A nanobody against a polymerase beta nucleotidyltransferase domain

The starting design is a 115-residue nanobody modelled against a polymerase beta nucleotidyltransferase domain-containing protein from Actinomycetota. All structures and outcomes here are computed, and none is measured. Numbering is sequential along each chain, not by an antibody scheme.

Target: MGEIQTALRRIRTLSEEEFDTICRAHSVRVLTLFGSAVDPATDDPGDLDIGVMFEPGDPHDILGLLEDLVSVLGTERVDLLDAERATETARVRAIADGEGLYESEPMAYAEAAMAADALFMETAEMRRAALASLNP

Starting design: QVQLVESGGGLVQAGGSLRLSCAASGFTFGFNRMYWYRQAPGKEREWVAAISLVTGRTEYADSVKGRFTISRDNAKNTVYLQMNSLKPEDTAVYYCYVQFRGEYWGQGTQVTVSA

Here is the predicted structure of the unmutated complex.
């Protein structure tokens, strides 16, 4: 079993208390697993892609959260994405297309996923227009 | 307690249609995605379709694109698989599946497509 496969099993078997301890320490509102780790066509992901959104108004302690995740998962191959500061495409991949690992209150994940999807759809016409101007 | 219950399987002639249902219960907050898998005798389980319960975004395996449609009814916590233009190679036990803080599989429903 590879290093990433072991970490994937570990993150999927963490207790609710362990998630609460880590996530509350860094004011995490939503934590997701995304990318190749959740792609049904992929058997051996290269990194463990994790998306995060923080409580409104709180600092984004990416480094502290990453250190705790690396420690608990036993691997440094963790790619932590601050979804609130990502592009709308990356945000929709990390949140709406991901698997929820943690939410600080009921419906936090669903609200974040719907917001990310809505933003992606609202900006789709601009992206199509930009591509069309490059390939007339 | 998480439970997934499939229904709607049966025997149908090639070219026919079936609609499978997967009722989910025991979750305290919404699933992100639900999946259909299938397993034919002597073969490995294979992915068929996926849907986000939040956004409604869908994905399909190439072998079923254009013939199968996955849909949801969030008020009933139920996902459907509408299977049209069925072929003998679609014969399998069909499973619904979710991944959220663990893996949960239904017990499956048999679909048999006769030539």
């Amino acid at each position: 079993m590879g290093e990433i496969q072991t970490a994937l099993r570990r993150i999927r078997t963490l207790s609710e208390e362990e998630f609460d301890t880590i996530c509350r320490a860094h004011s995490v509102r939503v934590l997701t697993l995304f990318g190749s780790a959740v792609d049904p066509a992929t058997d051996d992901p290269g990194d463990l892609d994790i998306g995060v959104m923080f409580e409104p108004g709180d600092p984004h302690d990416i480094l502290g959260l990453l250190e705790d995740l690396v420690s608990v998962l036993g691997t440094e191959r963790v790619d932590l994405l601050d979804a609130e500061r990502a592009t709308e495409t990356a945000r929709v991949r990390a949140i709406a297309d991901g698997e929820g690992l943690y939410e600080s209150e009921p419906m936090a994940y669903a609200e974040a996923a719907m917001a990310a999807d809505a933003l992606f759809m609202e900006t789709a016409e601009m992206r199509r227009a930009a591509l069309a101007s490059l390939n007339p | 307690q998480v439970q997934l219950v499939e229904s709607g399987g049966g025997l149908v002639q090639a070219g026919g249609s079936l609609r499978l249902s997967c009722a989910a219960s025991g979750f305290t907050f919404g699933f992100n995605r639900m999946y259909w898998y299938r397993q034919a005798p002597g073969k490995e389980r294979e992915w068929v379709a996926a849907i986000s319960l939040v956004t409604g975004r869908t994905e399909y395996a190439d072998s079923v694109k254009g013939r199968f449609t996955i849909s949801r009814d969030n008020a009933k916590n139920t996902v459907y698989l509408q299977m049209n233009s069925l072929k003998p190679e679609d014969t399998a036990v069909y499973y619904c599946y979710v991944q959220f803080r663990g893996e949960y599989w239904g017990q499956g429903t048999q679909v048999t497509v006769s030539a």

In CDR1, binder Phe29 rests on target Glu103, and binder Asn32 hydrogen-bonds to target Tyr109 and the Gly98 backbone. Binder Tyr35 and framework Trp47 lie against target Pro40. In CDR2, binder Val54 covers the target's helical Ala110, Ala113 and Met114, while binder Arg57 forms salt bridges with target Asp97 and Asp117. In CDR3, binder Gln99 meets target Arg12, and binder Arg101 pairs with target Glu16. Each step makes replacements in the reference, the best design so far.

Step 1. F31L replaces a CDR1 phenylalanine that has no steady target contact. The variant's predicted bond with the target is weaker than the reference's. No reliable pose emerges, and the contacts do not explain why.

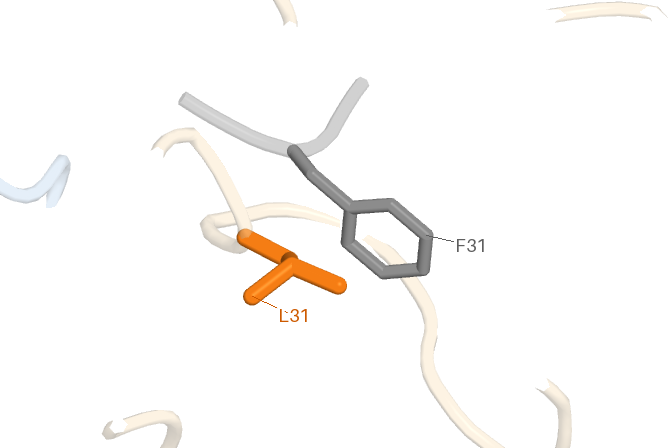
F31L, with no target residue near enough to draw; close-ups show old side chains in gray, new ones in orange and target residues in blue. Throughout, dashed lines are the polar contacts of just the one model drawn; the discussion ignores those that don't recur across predictions.

Step 2. The binder is changed by F29G, removing the ring that lies on target Glu103. Predicted binding is enhanced, and this becomes the reference. Gly29 only grazes target Met107, but the pose shifts. Binder Arg33 gains a hydrogen bond to the target's Val38 backbone and a salt bridge with Asp39, while binder Arg57 loses its original salt bridges. A smaller, more flexible residue may let the loop settle differently.

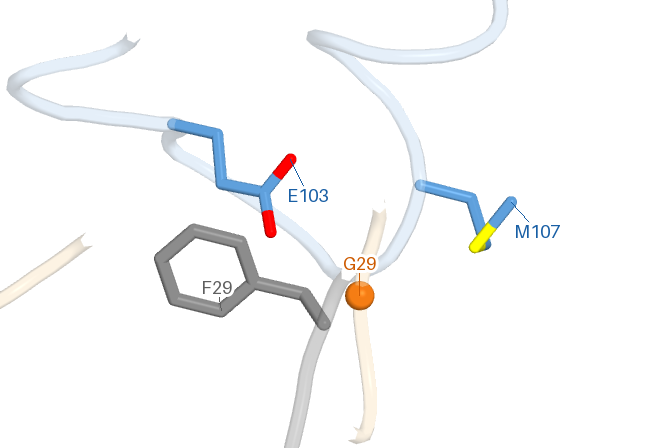
F29G beside target Glu103 and Met107.

Step 3. G30S, R33D, E59L and Y97S come together. Binder Arg33 bonds to the target's Val38 and Asp97 backbones and pairs with Asp39, which binder Glu59 also touches. Binder Gly30 and Tyr97 make only glancing contacts. The computed effect on binding is strongly detrimental. The variant cannot be placed confidently. Reversing a charge beside acidic target residues is a plausible cause, though it is not isolated.

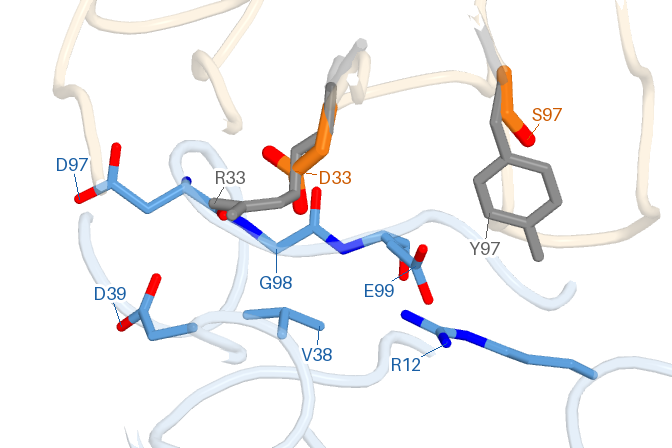
R33D and Y97S laid onto the earlier pose, near target Arg12, Val38, Asp39 and Asp97 to Glu99.

Step 4. F100P replaces a CDR3 ring that lies against target Gly100 and Tyr109. The modelled interaction is greatly weakened. No dependable pose remains. Proline removes the aromatic surface and restricts the backbone, and either could disturb the loop.

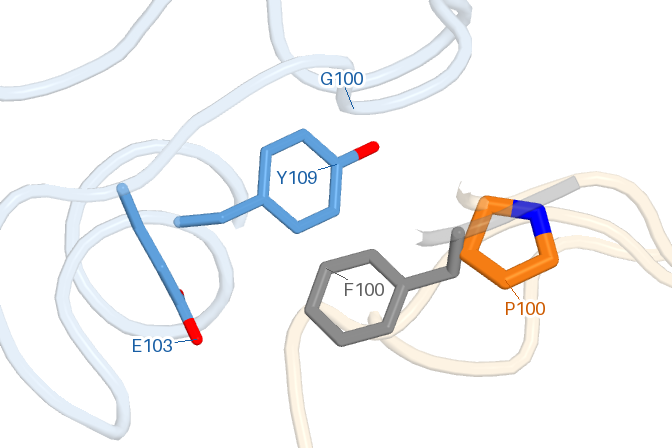
F100P near target Gly100, Glu103 and Tyr109.

Step 5. V54T, T55A, R101S and E103D alter CDR2 and CDR3. Binder Val54 touches target Ala96, Ala113 and Asp117, and binder Thr55 hydrogen-bonds to target Asp97. Binder Arg101 pairs with target Glu16, and binder Glu103 touches target Arg12. Computed for this set: much weaker binding. The pose is uncertain. Losing the salt bridge or making position 54 polar could each contribute.

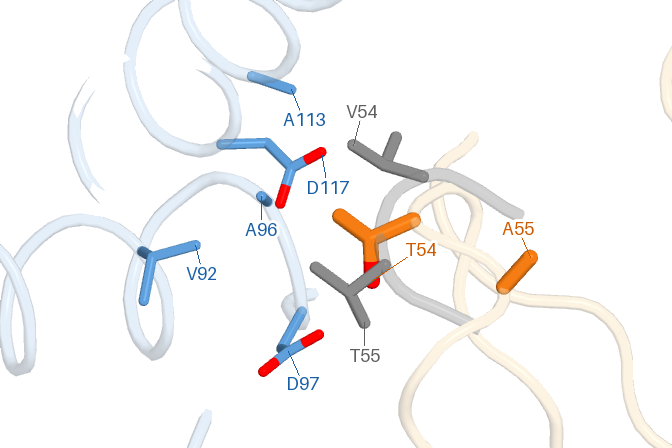
V54T and T55A laid onto the earlier pose, near target Val92, Ala96, Asp97, Ala113 and Asp117.

Step 6. Q99I replaces the CDR3 glutamine lying against target Arg12 and Glu99. Predicted affinity falls sharply. The model finds no convincing placement. In this reference's pose, a polar amide may suit those charged neighbours better than a branched hydrocarbon.

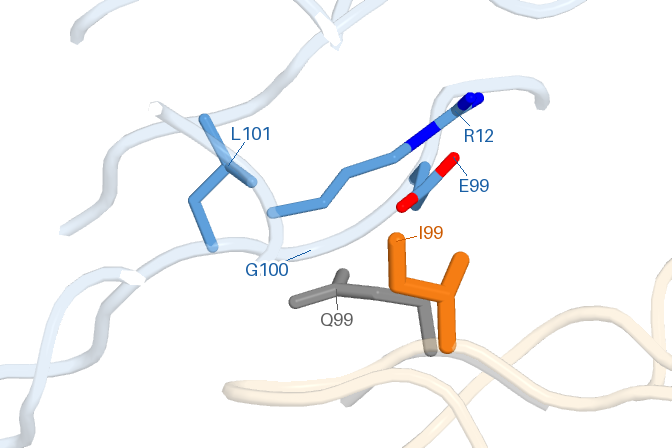
Q99I near target Arg12, Glu99, Gly100 and Leu101.

Step 7. R33V, S52L, V54T and R57G come together. Binder Arg33 and Arg57 both pair with target Asp39, binder Ser52 hydrogen-bonds to target Ala96 and Asp97, and binder Val54 rests on target Ala113. The predicted bond is far weaker than the reference's. No trustworthy pose results. Removing two arginines from an acidic surface may be responsible, but the replacements cannot be separated.

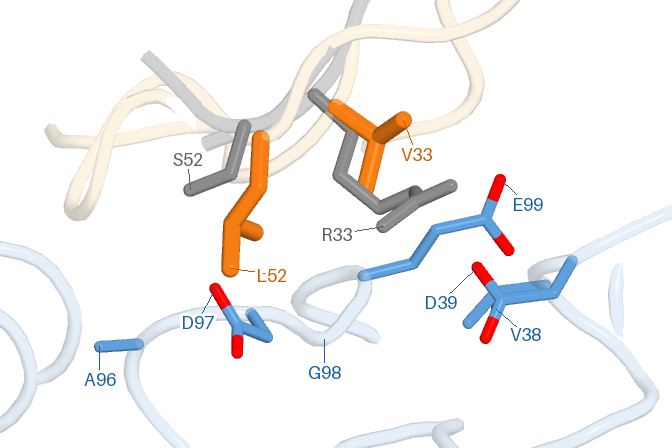
R33V and S52L laid onto the earlier pose, near target Val38, Asp39 and Ala96 to Glu99.

Step 8. The binder is changed by G29P, R33L, Y35R and T55S. Binder Gly29 grazes target Met107, and binder Arg33 holds target Val38, Asp39 and Asp97. Binder Tyr35 hydrogen-bonds to target Arg12 and Glu99, and binder Thr55 to target Asp97. A severe impairment is predicted. The placement is unreliable. Arg33 is again removed, and the new Arg35 may repel target Arg12.

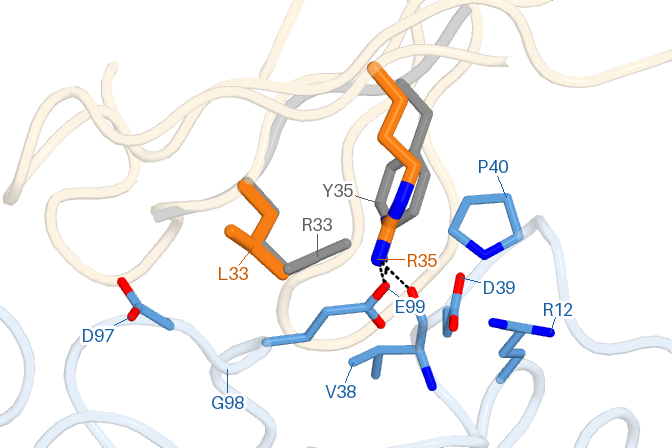
R33L and Y35R near target Arg12, Val38 to Pro40 and Asp97 to Glu99.

Step 9. F100Y adds a hydroxyl to the binder ring lying on target Gly100 and Tyr109. The computed effect on binding is detrimental. No pose is well supported. The hydroxyl may be hard to accommodate in this particular arrangement.

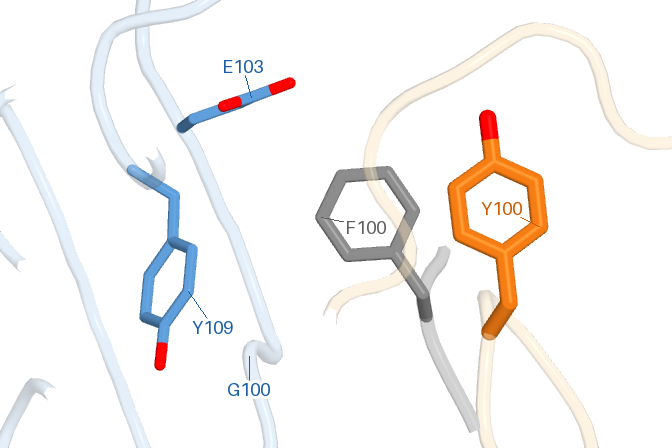
F100Y near target Gly100, Glu103 and Tyr109.

Step 10. Y35R, V54K, R57L and E59W come together. Binder Tyr35 bonds to target Arg12 and Glu99, binder Val54 touches target Ala96 and Ala113, and binder Arg57 and Glu59 both meet target Asp39. The modelled interaction is greatly weakened. The pose is unresolved. New charges at two uncharged contacts, together with a lost salt bridge, offer several possible causes.

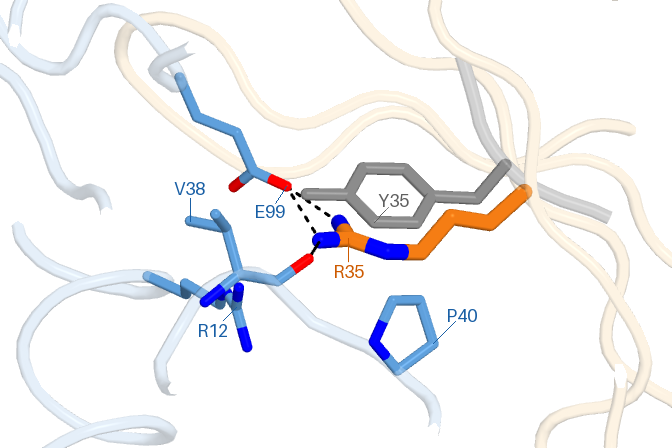
Y35R near target Arg12, Val38, Pro40 and Glu99.

Step 11. G30L and S52I add hydrophobic side chains. Binder Gly30 skims target Met107, Tyr109 and Ala110, while binder Ser52 hydrogen-bonds to target Asp97 and the Ala96 backbone. Computed for the pair: tighter binding, making it the reference. The pose shifts. Leu30 lies along the target strand from Gly100 to Glu103, touches Tyr109, and makes a backbone-to-backbone hydrogen bond with Gly100. Ile52 rests on target Asp97. Binder Asn32 gains bonds to the target's Ala96 and Gly98 backbones, while binder Arg33 loses its salt bridge. Leucine's broad contact probably helps, although neither replacement is tested alone.

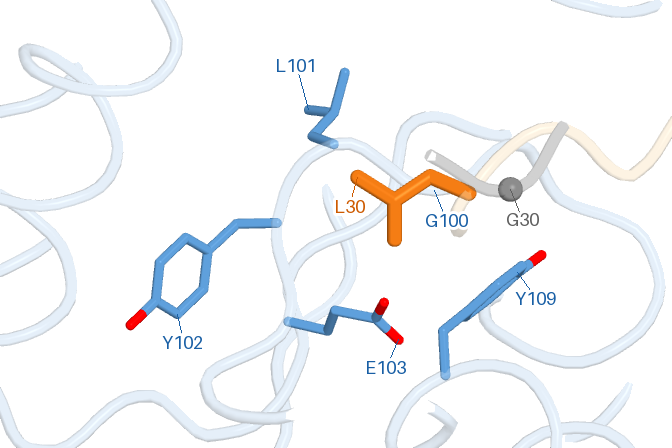
G30L with the old binder laid onto the new pose, beside target Gly100 to Glu103 and Tyr109.

Step 12. N32E replaces the CDR1 asparagine bonded to target Tyr109 and the Ala96 and Gly98 backbones. Predicted affinity falls steeply. No credible pose is found. Asparagine can donate hydrogen bonds to backbone carbonyls, whereas the longer glutamate side chain cannot, and its charge probably sits poorly near target Asp97 and Glu99.

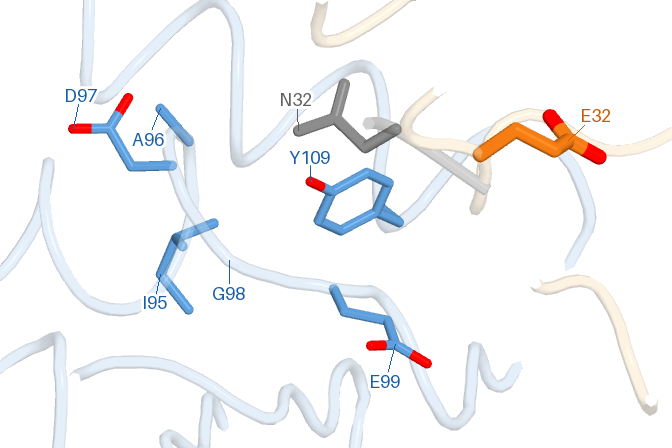
N32E near target Ile95 to Glu99 and Tyr109.

Step 13. G102T replaces a CDR3 glycine that brushes target Arg12. The predicted bond is about as strong as in the reference, which is retained. Threonine makes the same faint contact, suggesting a peripheral position with room to spare.

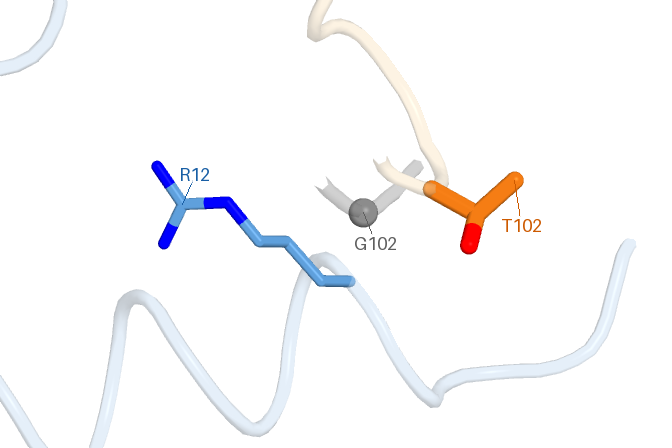
G102T beside target Arg12.

Step 14. The binder is changed by T55S, trimming a methyl from the residue against target Asp117. Predicted binding is enhanced, and the replacement is carried forward. Ser55 only brushes target Asp97 and Asp117. Elsewhere, binder Tyr35 regains a hydrogen bond to target Glu99, and binder Glu103 forms a salt bridge with target Arg12. The benefit may therefore come from a small readjustment across the interface.

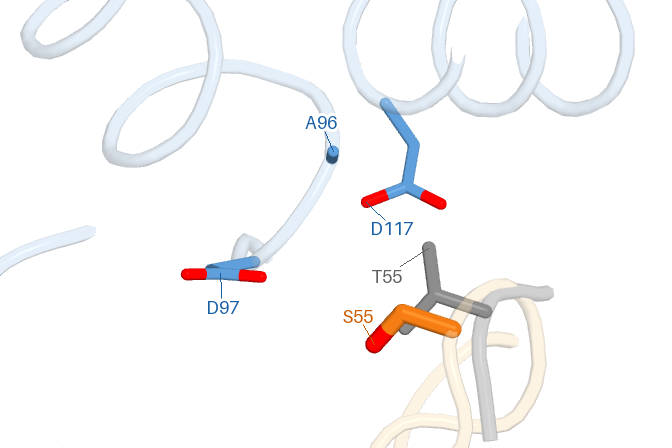
T55S near target Ala96, Asp97 and Asp117.

Step 15. F31L, V54I, Q99I and F100Y come together. Binder Phe31 has no steady contact, and binder Val54 touches target Ala96, Ala113 and Met114. Binder Gln99 hydrogen-bonds to target Arg12, and binder Phe100 grazes target Gly100. The computed effect on binding is favorable, and this becomes the reference. Ile54 rests on target Ala110 and Ala113, Ile99 meets target Val38, and Leu31 and Tyr100 skim target Glu99. Binder Asn32 and Arg33 gain backbone hydrogen bonds to target Glu99, while binder Tyr35 loses its bond there. Binder Arg101 adds a salt bridge with target Asp20. F31L, Q99I and F100Y each fare worse alone in the earlier reference, so the shifted pose or their combination probably matters.

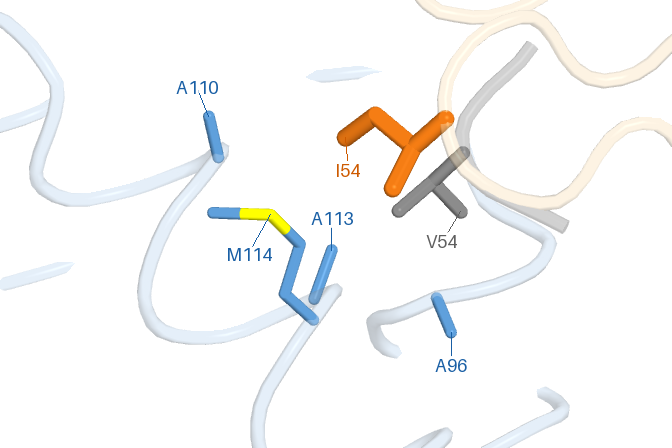
V54I near target Ala96, Ala110, Ala113 and Met114.

Step 16. L30I, L31V, I52V and I54T come together. Binder Leu30 lines the target's Gly100 to Glu103 strand, and binder Leu31 skims target Glu99. Binder Ile52 touches target Asp97, and binder Ile54 covers target Ala110 and Ala113. The modelled interaction is greatly weakened. The pose becomes uncertain. Branching next to the backbone at position 30 could spoil the strand contact, and threonine may suit the alanines poorly, but neither is isolated.

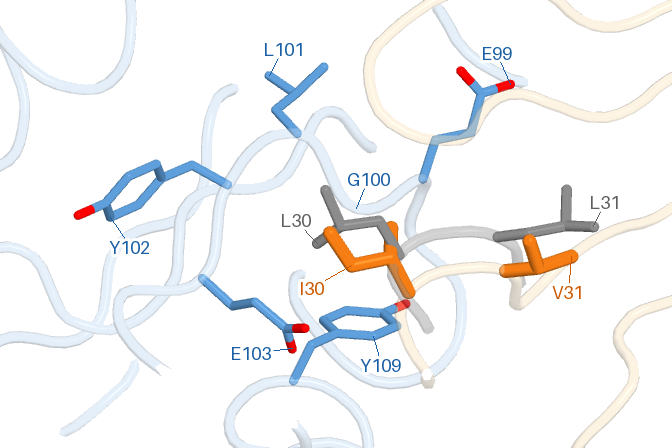
L30I and L31V near target Glu99 to Glu103 and Tyr109.

The best design is that of step 15, carrying F29G, G30L, F31L, S52I, V54I, T55S, Q99I and F100Y. Its interface is confidently modelled, and its predicted binding is far better than the starting design's.

Final design: QVQLVESGGGLVQAGGSLRLSCAASGFTGLLNRMYWYRQAPGKEREWVAAIILISGRTEYADSVKGRFTISRDNAKNTVYLQMNSLKPEDTAVYYCYVIYRGEYWGQGTQVTVSA

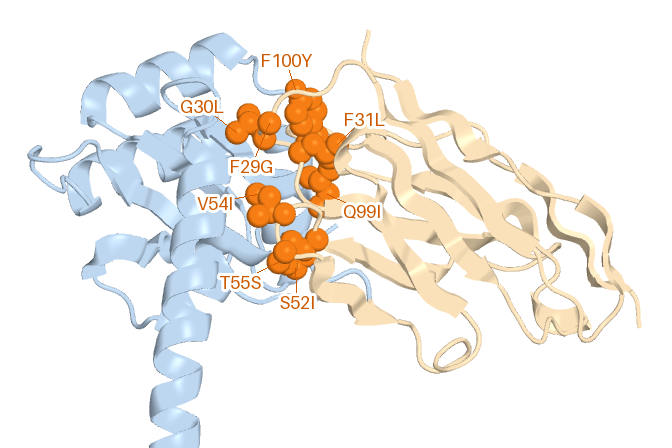
The final complex, with the target pale blue, the binder pale orange and side chains that differ from the start as orange spheres.

For this target, the predictions favor a CDR1 that bonds to the exposed backbone from target Ala96 to Gly100. Binder Leu30 covers the strand and target Tyr109, Asn32 supplies a short neutral amide, and Arg33 reaches the target's Val38 and Asp97 backbones. They also favor hydrophobic contacts around this core: binder Ile54 on the helical alanines, Ile52 on target Asp97, Ile99 on target Val38, and Tyr35 and Trp47 on target Pro40. Arginines suit the acidic patches, with binder Arg57 at target Asp97 and Asp117, and binder Arg101 at target Glu16 and Asp20. Small residues are preferred at binder positions 29 and 55.

The predictions argue against glutamate at binder position 32 and, in the earlier pose, proline at 100. Removing the interface arginines, putting arginine at 35 or making 54 polar also looks unfavorable, though these appear only in combinations. A replacement disfavored in one pose can still belong to a better design in another.